The surface this nanobody covers is a helix flanked by loops, with a hydrophobic patch bordered by charged side chains. It belongs to a putative LexA family transcriptional regulator from an unclassified Caudoviricetes virus. Every structure and binding effect here is a model prediction, and experiments could tell a different story.

Here is the target: MQELTQSQQIVLDAIVLLWERQGYPPTQYEIAAETKKSPQATYFTIGILHKKGYIEKHKHKARSIRVMHTNGSENE

And here is the starting nanobody: QVQLQESGGGLVQPGGSLRLSCTASESILRNNVMGWYRQISGKERELVARIGGSGVSTDYSDSVKGRFTITRDNTKNTVYLQMNSLKRGDTAVYYCNALGIRRGELERIWGQGTQVTVSS

Predicted complex (target, then binder):
């Protein structure tokens, strides 16, 4: 699993914190508000997290962002 | 397996300060949300503070905002809780917690806890 930049880690943190706080996955707009970044920048970063294998998402489905792994160094 | 070890608890007078530390046995927690929870005698365990793997994504309970500061040093696999302006109501067992996700499921690892007592 590829390493994250600081800004990518901040978005992953926001997804995990919101999920645990509210009990269900956040929307991209909730993530943007939590990180105080634009929805567009947030969407782009979510795409990178998806490519790196940290999250799954489904187009056109609200609250479909799910973190798959926070620690990838012990996966086989 | 990952283990969490707390230290820094003790007895302090009201208005005083303590710094709690929590060290993870392995560096694989660097992406986890780390945190401190406390259990006041006779009550349920409650959130005190959390910090994301970035070191800047923080979350505090209202009862400690402005008095407590959570930080982390991933090079030492350690999370800190600086507790200032302590009050008798802060007396509790403080637990370190690591929150991660494996295969899409939330996983929690708890430390054994450290006692903080605020008494004159």
């Amino acid at each position: 699993m590829q390493e994250l930049t600081q800004s990518q880690q901040i978005v992953l943190d926001a997804i995990v914190l919101l999920w645990e706080r509210q009990g269900y996955p956040p929307t991209q707009y909730e993530i943007a508000a939590e990180t105080k970044k634009s929805p567009q920048a947030t969407y782009f970063t979510i795409g990178i997290l998806h490519k790196k294998g940290y999250i799954e998402k489904h187009k056109h489905k609200a609250r479909s962002i799910r973190v798959m792994h926070t620690n990838g160094s012990e996966n086989e | 397996q990952v283990q969490l070890q707390e230290s820094g608890g003790g007895l302090v007078q009201p208005g005083g300060s303590l710094r709690l530390s929590c060290t993870a046995s392995e560096s694989i927690l660097r992406n986890n949300v780390m945190g401190w929870y406390r259990q006041i005698s006779g009550k349920e365990r409650e959130l005190v503070a959390r910090i994301g793997g970035s070191g800047v994504s923080t979350d505090y309970s209202d009862s400690v905002k402005g008095r407590f500061t959570i930080t982390r040093d991933n090079t030492k696999n350690t999370v800190y809780l600086q507790m200032n302006s302590l009050k008798r109501g802060d007396t509790a067992v403080y637990y370190c917690n690591a929150l991660g996700i494996r295969r899409g499921e939330l996983e929690r690892i708890w430390g054994q806890g450290t006692q903080v007592t605020v008494s004159s």

We number both chains sequentially, without an antibody scheme. At the outset, the binder's CDR2 meets the target's Asp13, CDR1 and CDR3 cover Val16, Leu17 and Trp19, and both also reach the stretch from Met68 to Asn71. Each design adds mutations to the best sequence so far, which we call the template.

We begin with N32R+G53K, a form predicted to perform worse against the target than the template. In CDR1, Asn32 hydrogen bonds to the target's Thr70 and Asn71, whereas arginine finds no stable partner, and neighbouring Asn31 lets go of Thr70. In CDR2, Lys53 keeps the backbone bond to Asp13 and adds contact with Gln9. The CDR1 losses may be responsible, but we cannot separate the mutations.

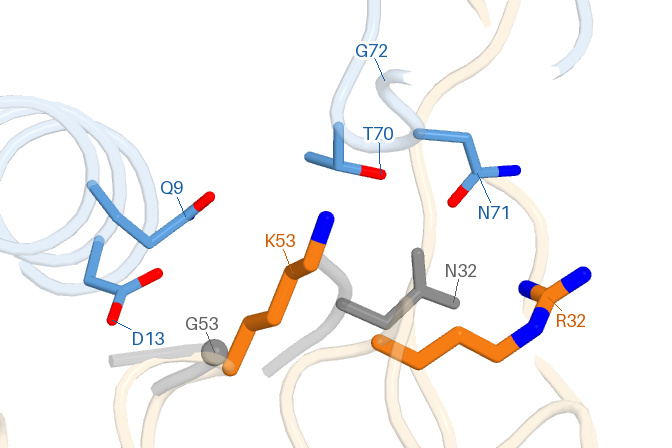
N32R+G53K near the target's Gln9, Asp13, Thr70 and Asn71, with old side chains gray, new ones orange and target residues blue. Dashes in these pictures mark polar contacts in a single prediction; the discussion ignores those that don't recur across predictions.

Variant R103G shows essentially no change in predicted affinity. This CDR3 position bonds to the target's Met68 backbone to backbone, which glycine also manages, so the arginine side chain appears dispensable. The template stays.

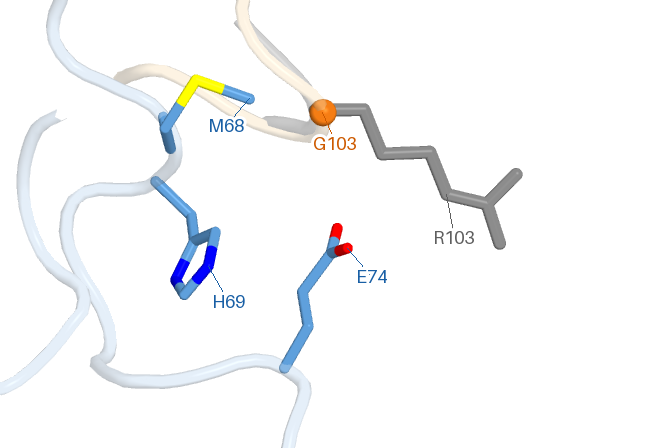
R103G beside the target's Met68, His69 and Glu74.

Once I28R+L99Q is made, the modelled interaction is roughly preserved. CDR1 position 28 loses its backbone bond to the target's Asn71. In CDR3, Leu99 rests against Val16 and Glu20, while the polar glutamine only grazes Glu20. The contacts don't explain why this costs so little, and we keep the template.

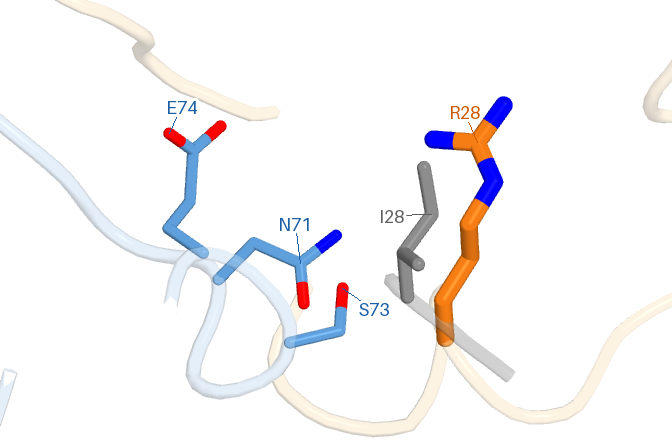
I28R near the target's Asn71, Ser73 and Glu74.

If we introduce S57T+T58I, the binder is predicted to bind more strongly. In CDR2, threonine retains serine's hydroxyl and its hydrogen bond to the target's Asp13, while position 58 has no lasting contact either way. Elsewhere, the binder's Leu106 meets Trp19 and the CDR1 backbone gains bonds to Asn71, although Asp59 loses its salt bridge to Arg21. The branched side chains may steady the loop, but neither can be credited alone. This becomes the template.

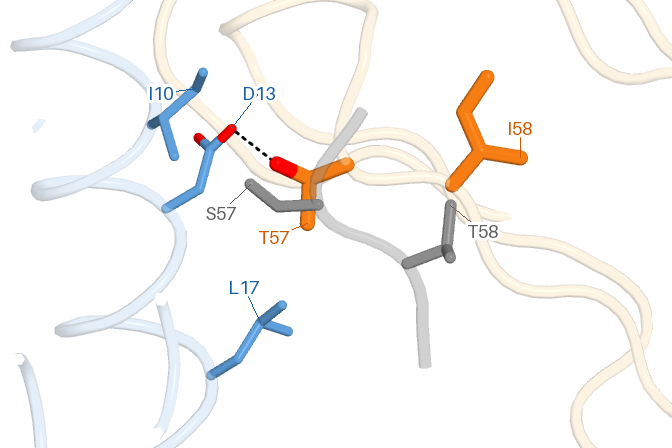
S57T+T58I with the target's Ile10, Asp13 and Leu17.

Against the target, the E107R form is expected to outperform that template. Neither side chain at this CDR3 position holds on to the target, so the effect looks indirect, perhaps through charge, since the target has several acidic residues nearby. CDR1 also trades bonds to Thr70 and Asn71 for one from Asn31 to Gln9, and the binder's Val33 regains contact with Val16. We carry it forward.

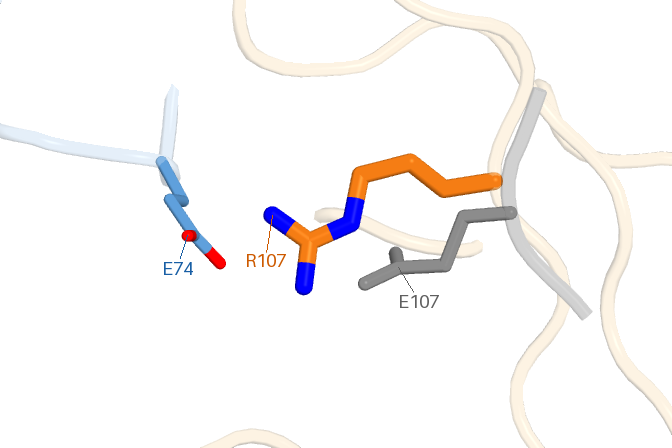
E107R and the target's Glu74.

Variant L29V brings a gain in predicted affinity. Neither leucine nor valine at this CDR1 position engages the target, so contacts offer no explanation; the smaller side chain might suit the loop's own shape. Val29 joins the template.

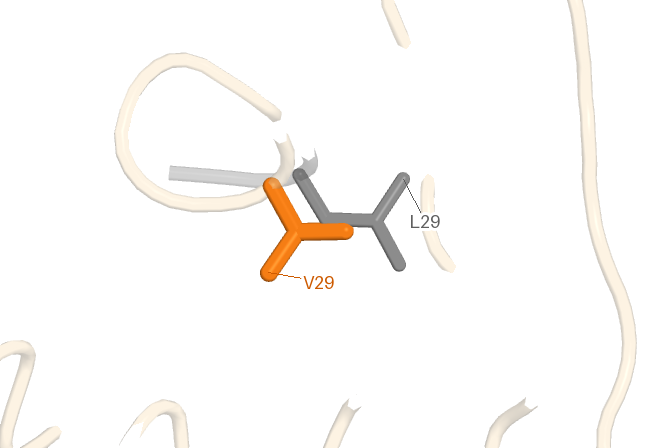
L29V, with no target residue close enough to draw.

Once I101W is made, the modelled interaction is severely undermined. In the template, this CDR3 isoleucine lies against the target's Val16 and Trp19. Tryptophan keeps Val16 but leaves Trp19 for Val67, His69 and Thr70. The whole binder shifts, its Leu99 and Leu106 come off Val16, and Thr57 loses its bond to Asp13. The ring is probably too large for this spot, and Ile101 stays.

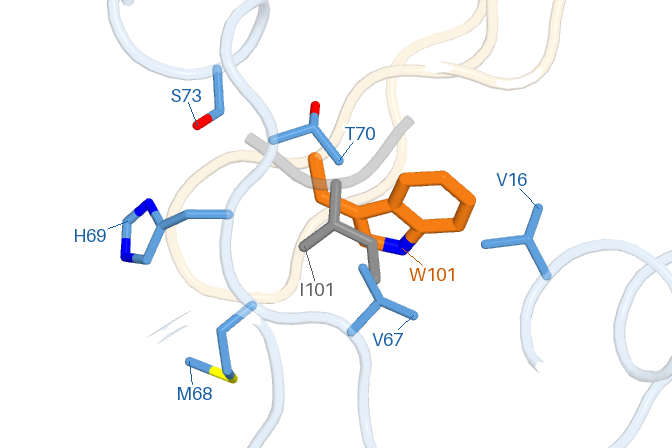
I101W, with the old binder laid onto the new pose, near the target's Val16, Val67, His69 and Thr70.

If we make L106F, the binder is expected to bind far less strongly. Leu106, in CDR3, spans the target's Val16, Trp19 and Glu20, while phenylalanine reaches only Trp19. Again the pose moves, breaking the Thr57 bond to Asp13 and pulling the binder's Asn31 from Tyr54. Both side chains are hydrophobic, so shape is the likely problem: a flat ring cannot nestle as leucine does. We retain leucine.

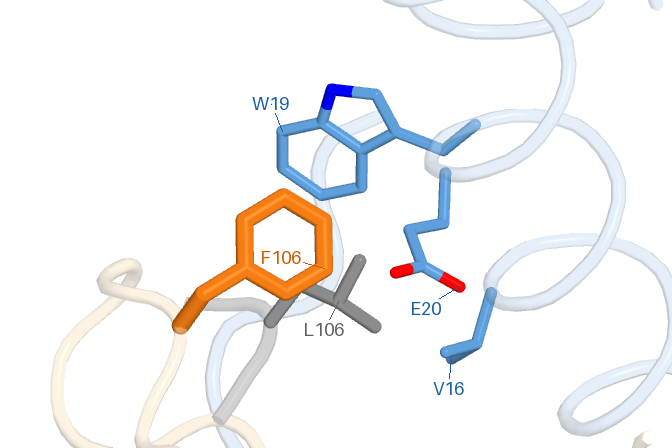
L106F against the target's Val16, Trp19 and Glu20.

The G52K+R103H form is predicted to fall short of the template. In CDR2, Gly52 only skims the target's Asp13, whereas lysine lies across Asp13 and Leu17. Meanwhile the binder's Arg50 loses Leu17, Val56 loses Ile10, and Thr57 loses its bond to Asp13. Position 103, by now without a steady contact, merely brushes Glu56 as histidine. Crowding by lysine is plausible, though not isolated, and we drop the pair.

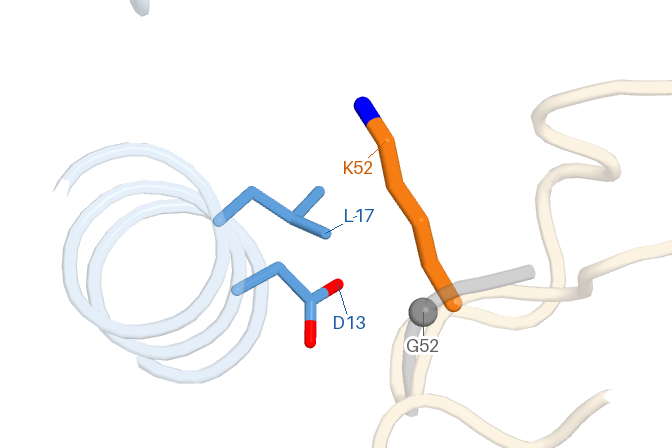
G52K beside the target's Asp13 and Leu17.

Variant V33N suffers a large loss in predicted affinity. Val33, in CDR1, sits on the target's Val16 and Leu17. Asparagine is similar in size but polar, and makes only glancing contact with Asp13 and Val16 as the binder slides into another pose. An amide presumably finds little to bond with on this greasy patch. Valine remains.

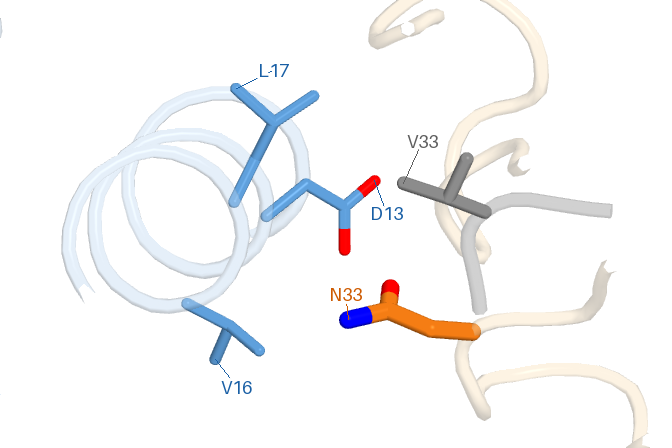
V33N with the target's Asp13, Val16 and Leu17.

Once E105L+R108K is made, the computed interaction stays about level with the template. Both positions are in CDR3. Glutamate and leucine at 105 each just graze the target's Trp19. Lys108 gives up arginine's close packing with Glu20 but preserves the salt bridge, suggesting that positive charge is what counts there. The template is unchanged.

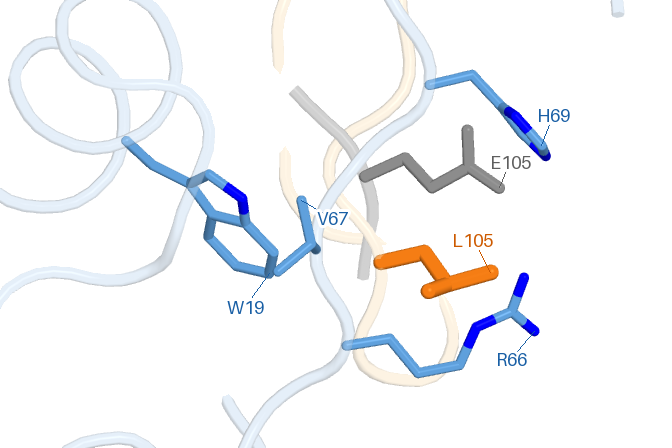
E105L near the target's Trp19, Arg66, Val67 and His69.

With L106F+R108L, the binder is predicted to bind much less strongly. Phe106 touches the target's Trp19 and Glu20 but again misses Val16, Leu108 cannot form the salt bridge to Glu20, and the pose shifts. Since L106F alone already carries a heavy penalty, we cannot tell what removing the charge costs. Neither mutation is kept.

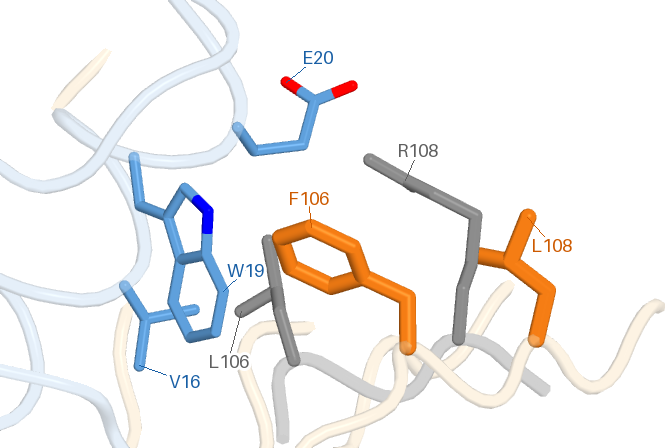
L106F+R108L facing the target's Val16, Trp19 and Glu20.

Against the target, the G52R+L106M form is expected to perform far worse than the template. No reliable binding arrangement emerges, so we have no new contacts to read. Arginine may crowd CDR2 near the target's Asp13, or methionine may fail to reproduce leucine's fit on the helix. We set both aside.

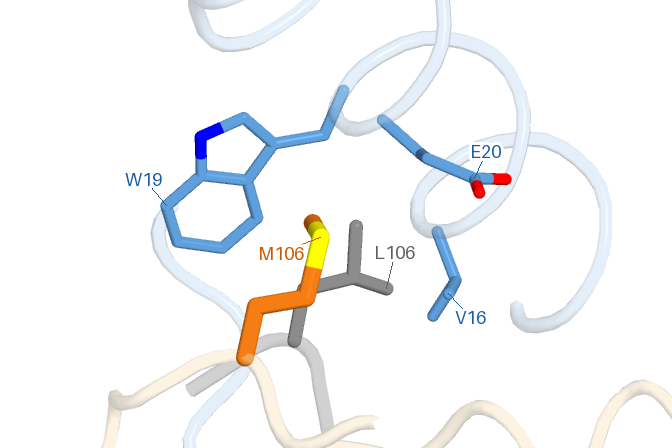
L106M with the target's Val16, Trp19 and Glu20.

Variant V33I+R103G leaves predicted affinity about where it is. Ile33 maintains contact with the target's Val16 and Leu17 and extends to Asp13, while Gly103 only brushes Glu56. Compare this with asparagine: position 33 seems to accept a little more bulk if it stays hydrophobic. Without a gain, the template stands.

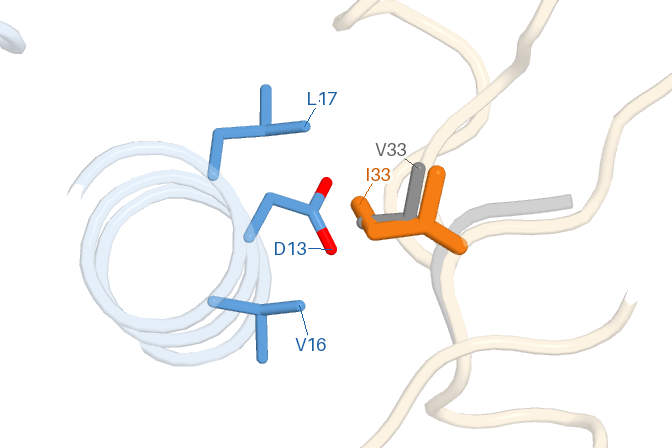
V33I against the target's Asp13, Val16 and Leu17.

Once N31I+L106F is made, the modelled interaction is greatly weakened. In CDR1, Asn31 hydrogen bonds to the target's Gln9 and leans on Tyr54; isoleucine, lacking the amide, ends up at Asn71 in a shifted pose. Phe106 again holds only Trp19. That mutation could account for the drop by itself, so the cost of Ile31 remains open, and we discard the pair.

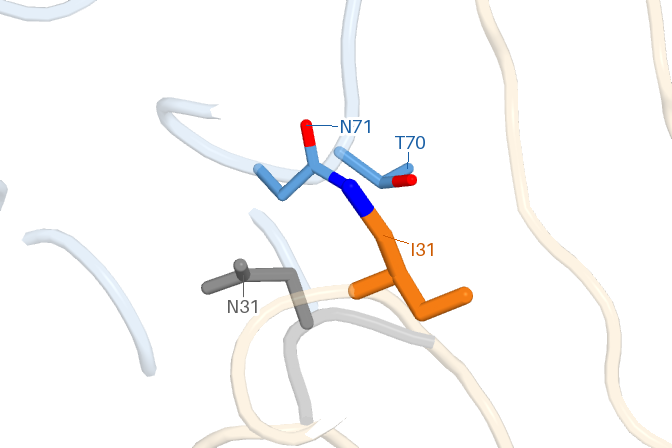
N31I, with the old binder laid onto the new pose, near the target's Thr70 and Asn71.

If we introduce N32W+R103G, the binder is predicted to bind more strongly. Asn32 has no persistent target contact in this template, nor does tryptophan gain one, and Gly103 merely skims the target's Met68. The earlier neutral designs containing R103G point toward Trp32, perhaps through an effect on CDR1 shape, but it is never tried alone and the contacts don't explain the gain. We keep both.

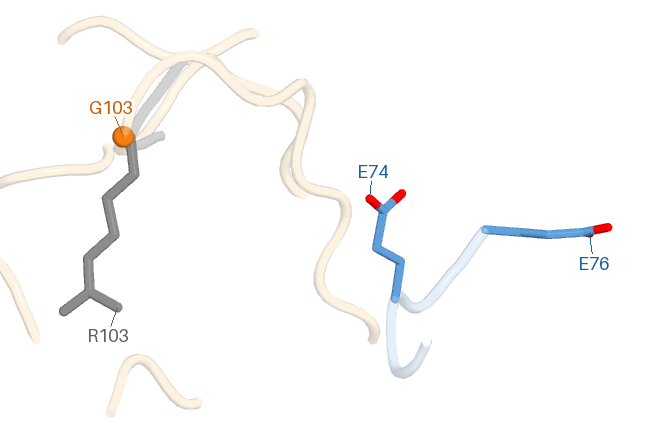
R103G near the target's Glu74 and Glu76.

That gives us the best design overall, carrying L29V+N32W+S57T+T58I+R103G+E107R. It has a confidently modelled interface and is predicted to bind far better than the starting nanobody.

Its sequence is: QVQLQESGGGLVQPGGSLRLSCTASESIVRNWVMGWYRQISGKERELVARIGGSGVTIDYSDSVKGRFTITRDNTKNTVYLQMNSLKRGDTAVYYCNALGIRGGELRRIWGQGTQVTVSS

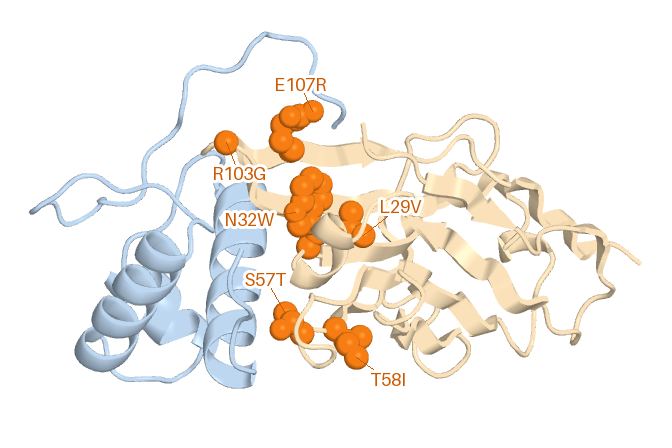
The final complex, target pale blue and binder pale orange, with side chains that differ from the start as orange spheres.

So what does this target want? The predictions favor aliphatic side chains fitted to its Val16, Leu17 and Trp19: valine or isoleucine at binder position 33, isoleucine at 101 and leucine at 106. Leu99 lies there too, but seems more forgiving. Around that core, the favored design meets the target's Asp13 with the Gly53 backbone and the hydroxyls of Ser54 and Thr57, Ile10 with Val56, and Gln9 with Asn31. It answers Glu20 with positive charge from Arg50 and position 108, while Gly104 and Glu105 hold the loop at Met68 and Thr70.

The predictions argue against aromatic rings at 101 and 106, a polar amide at 33 and, less certainly, long side chains at 52. They favor preserving that central fit and exploring the loop positions around it, where the modelled gains come largely from residues that hardly meet the target at all.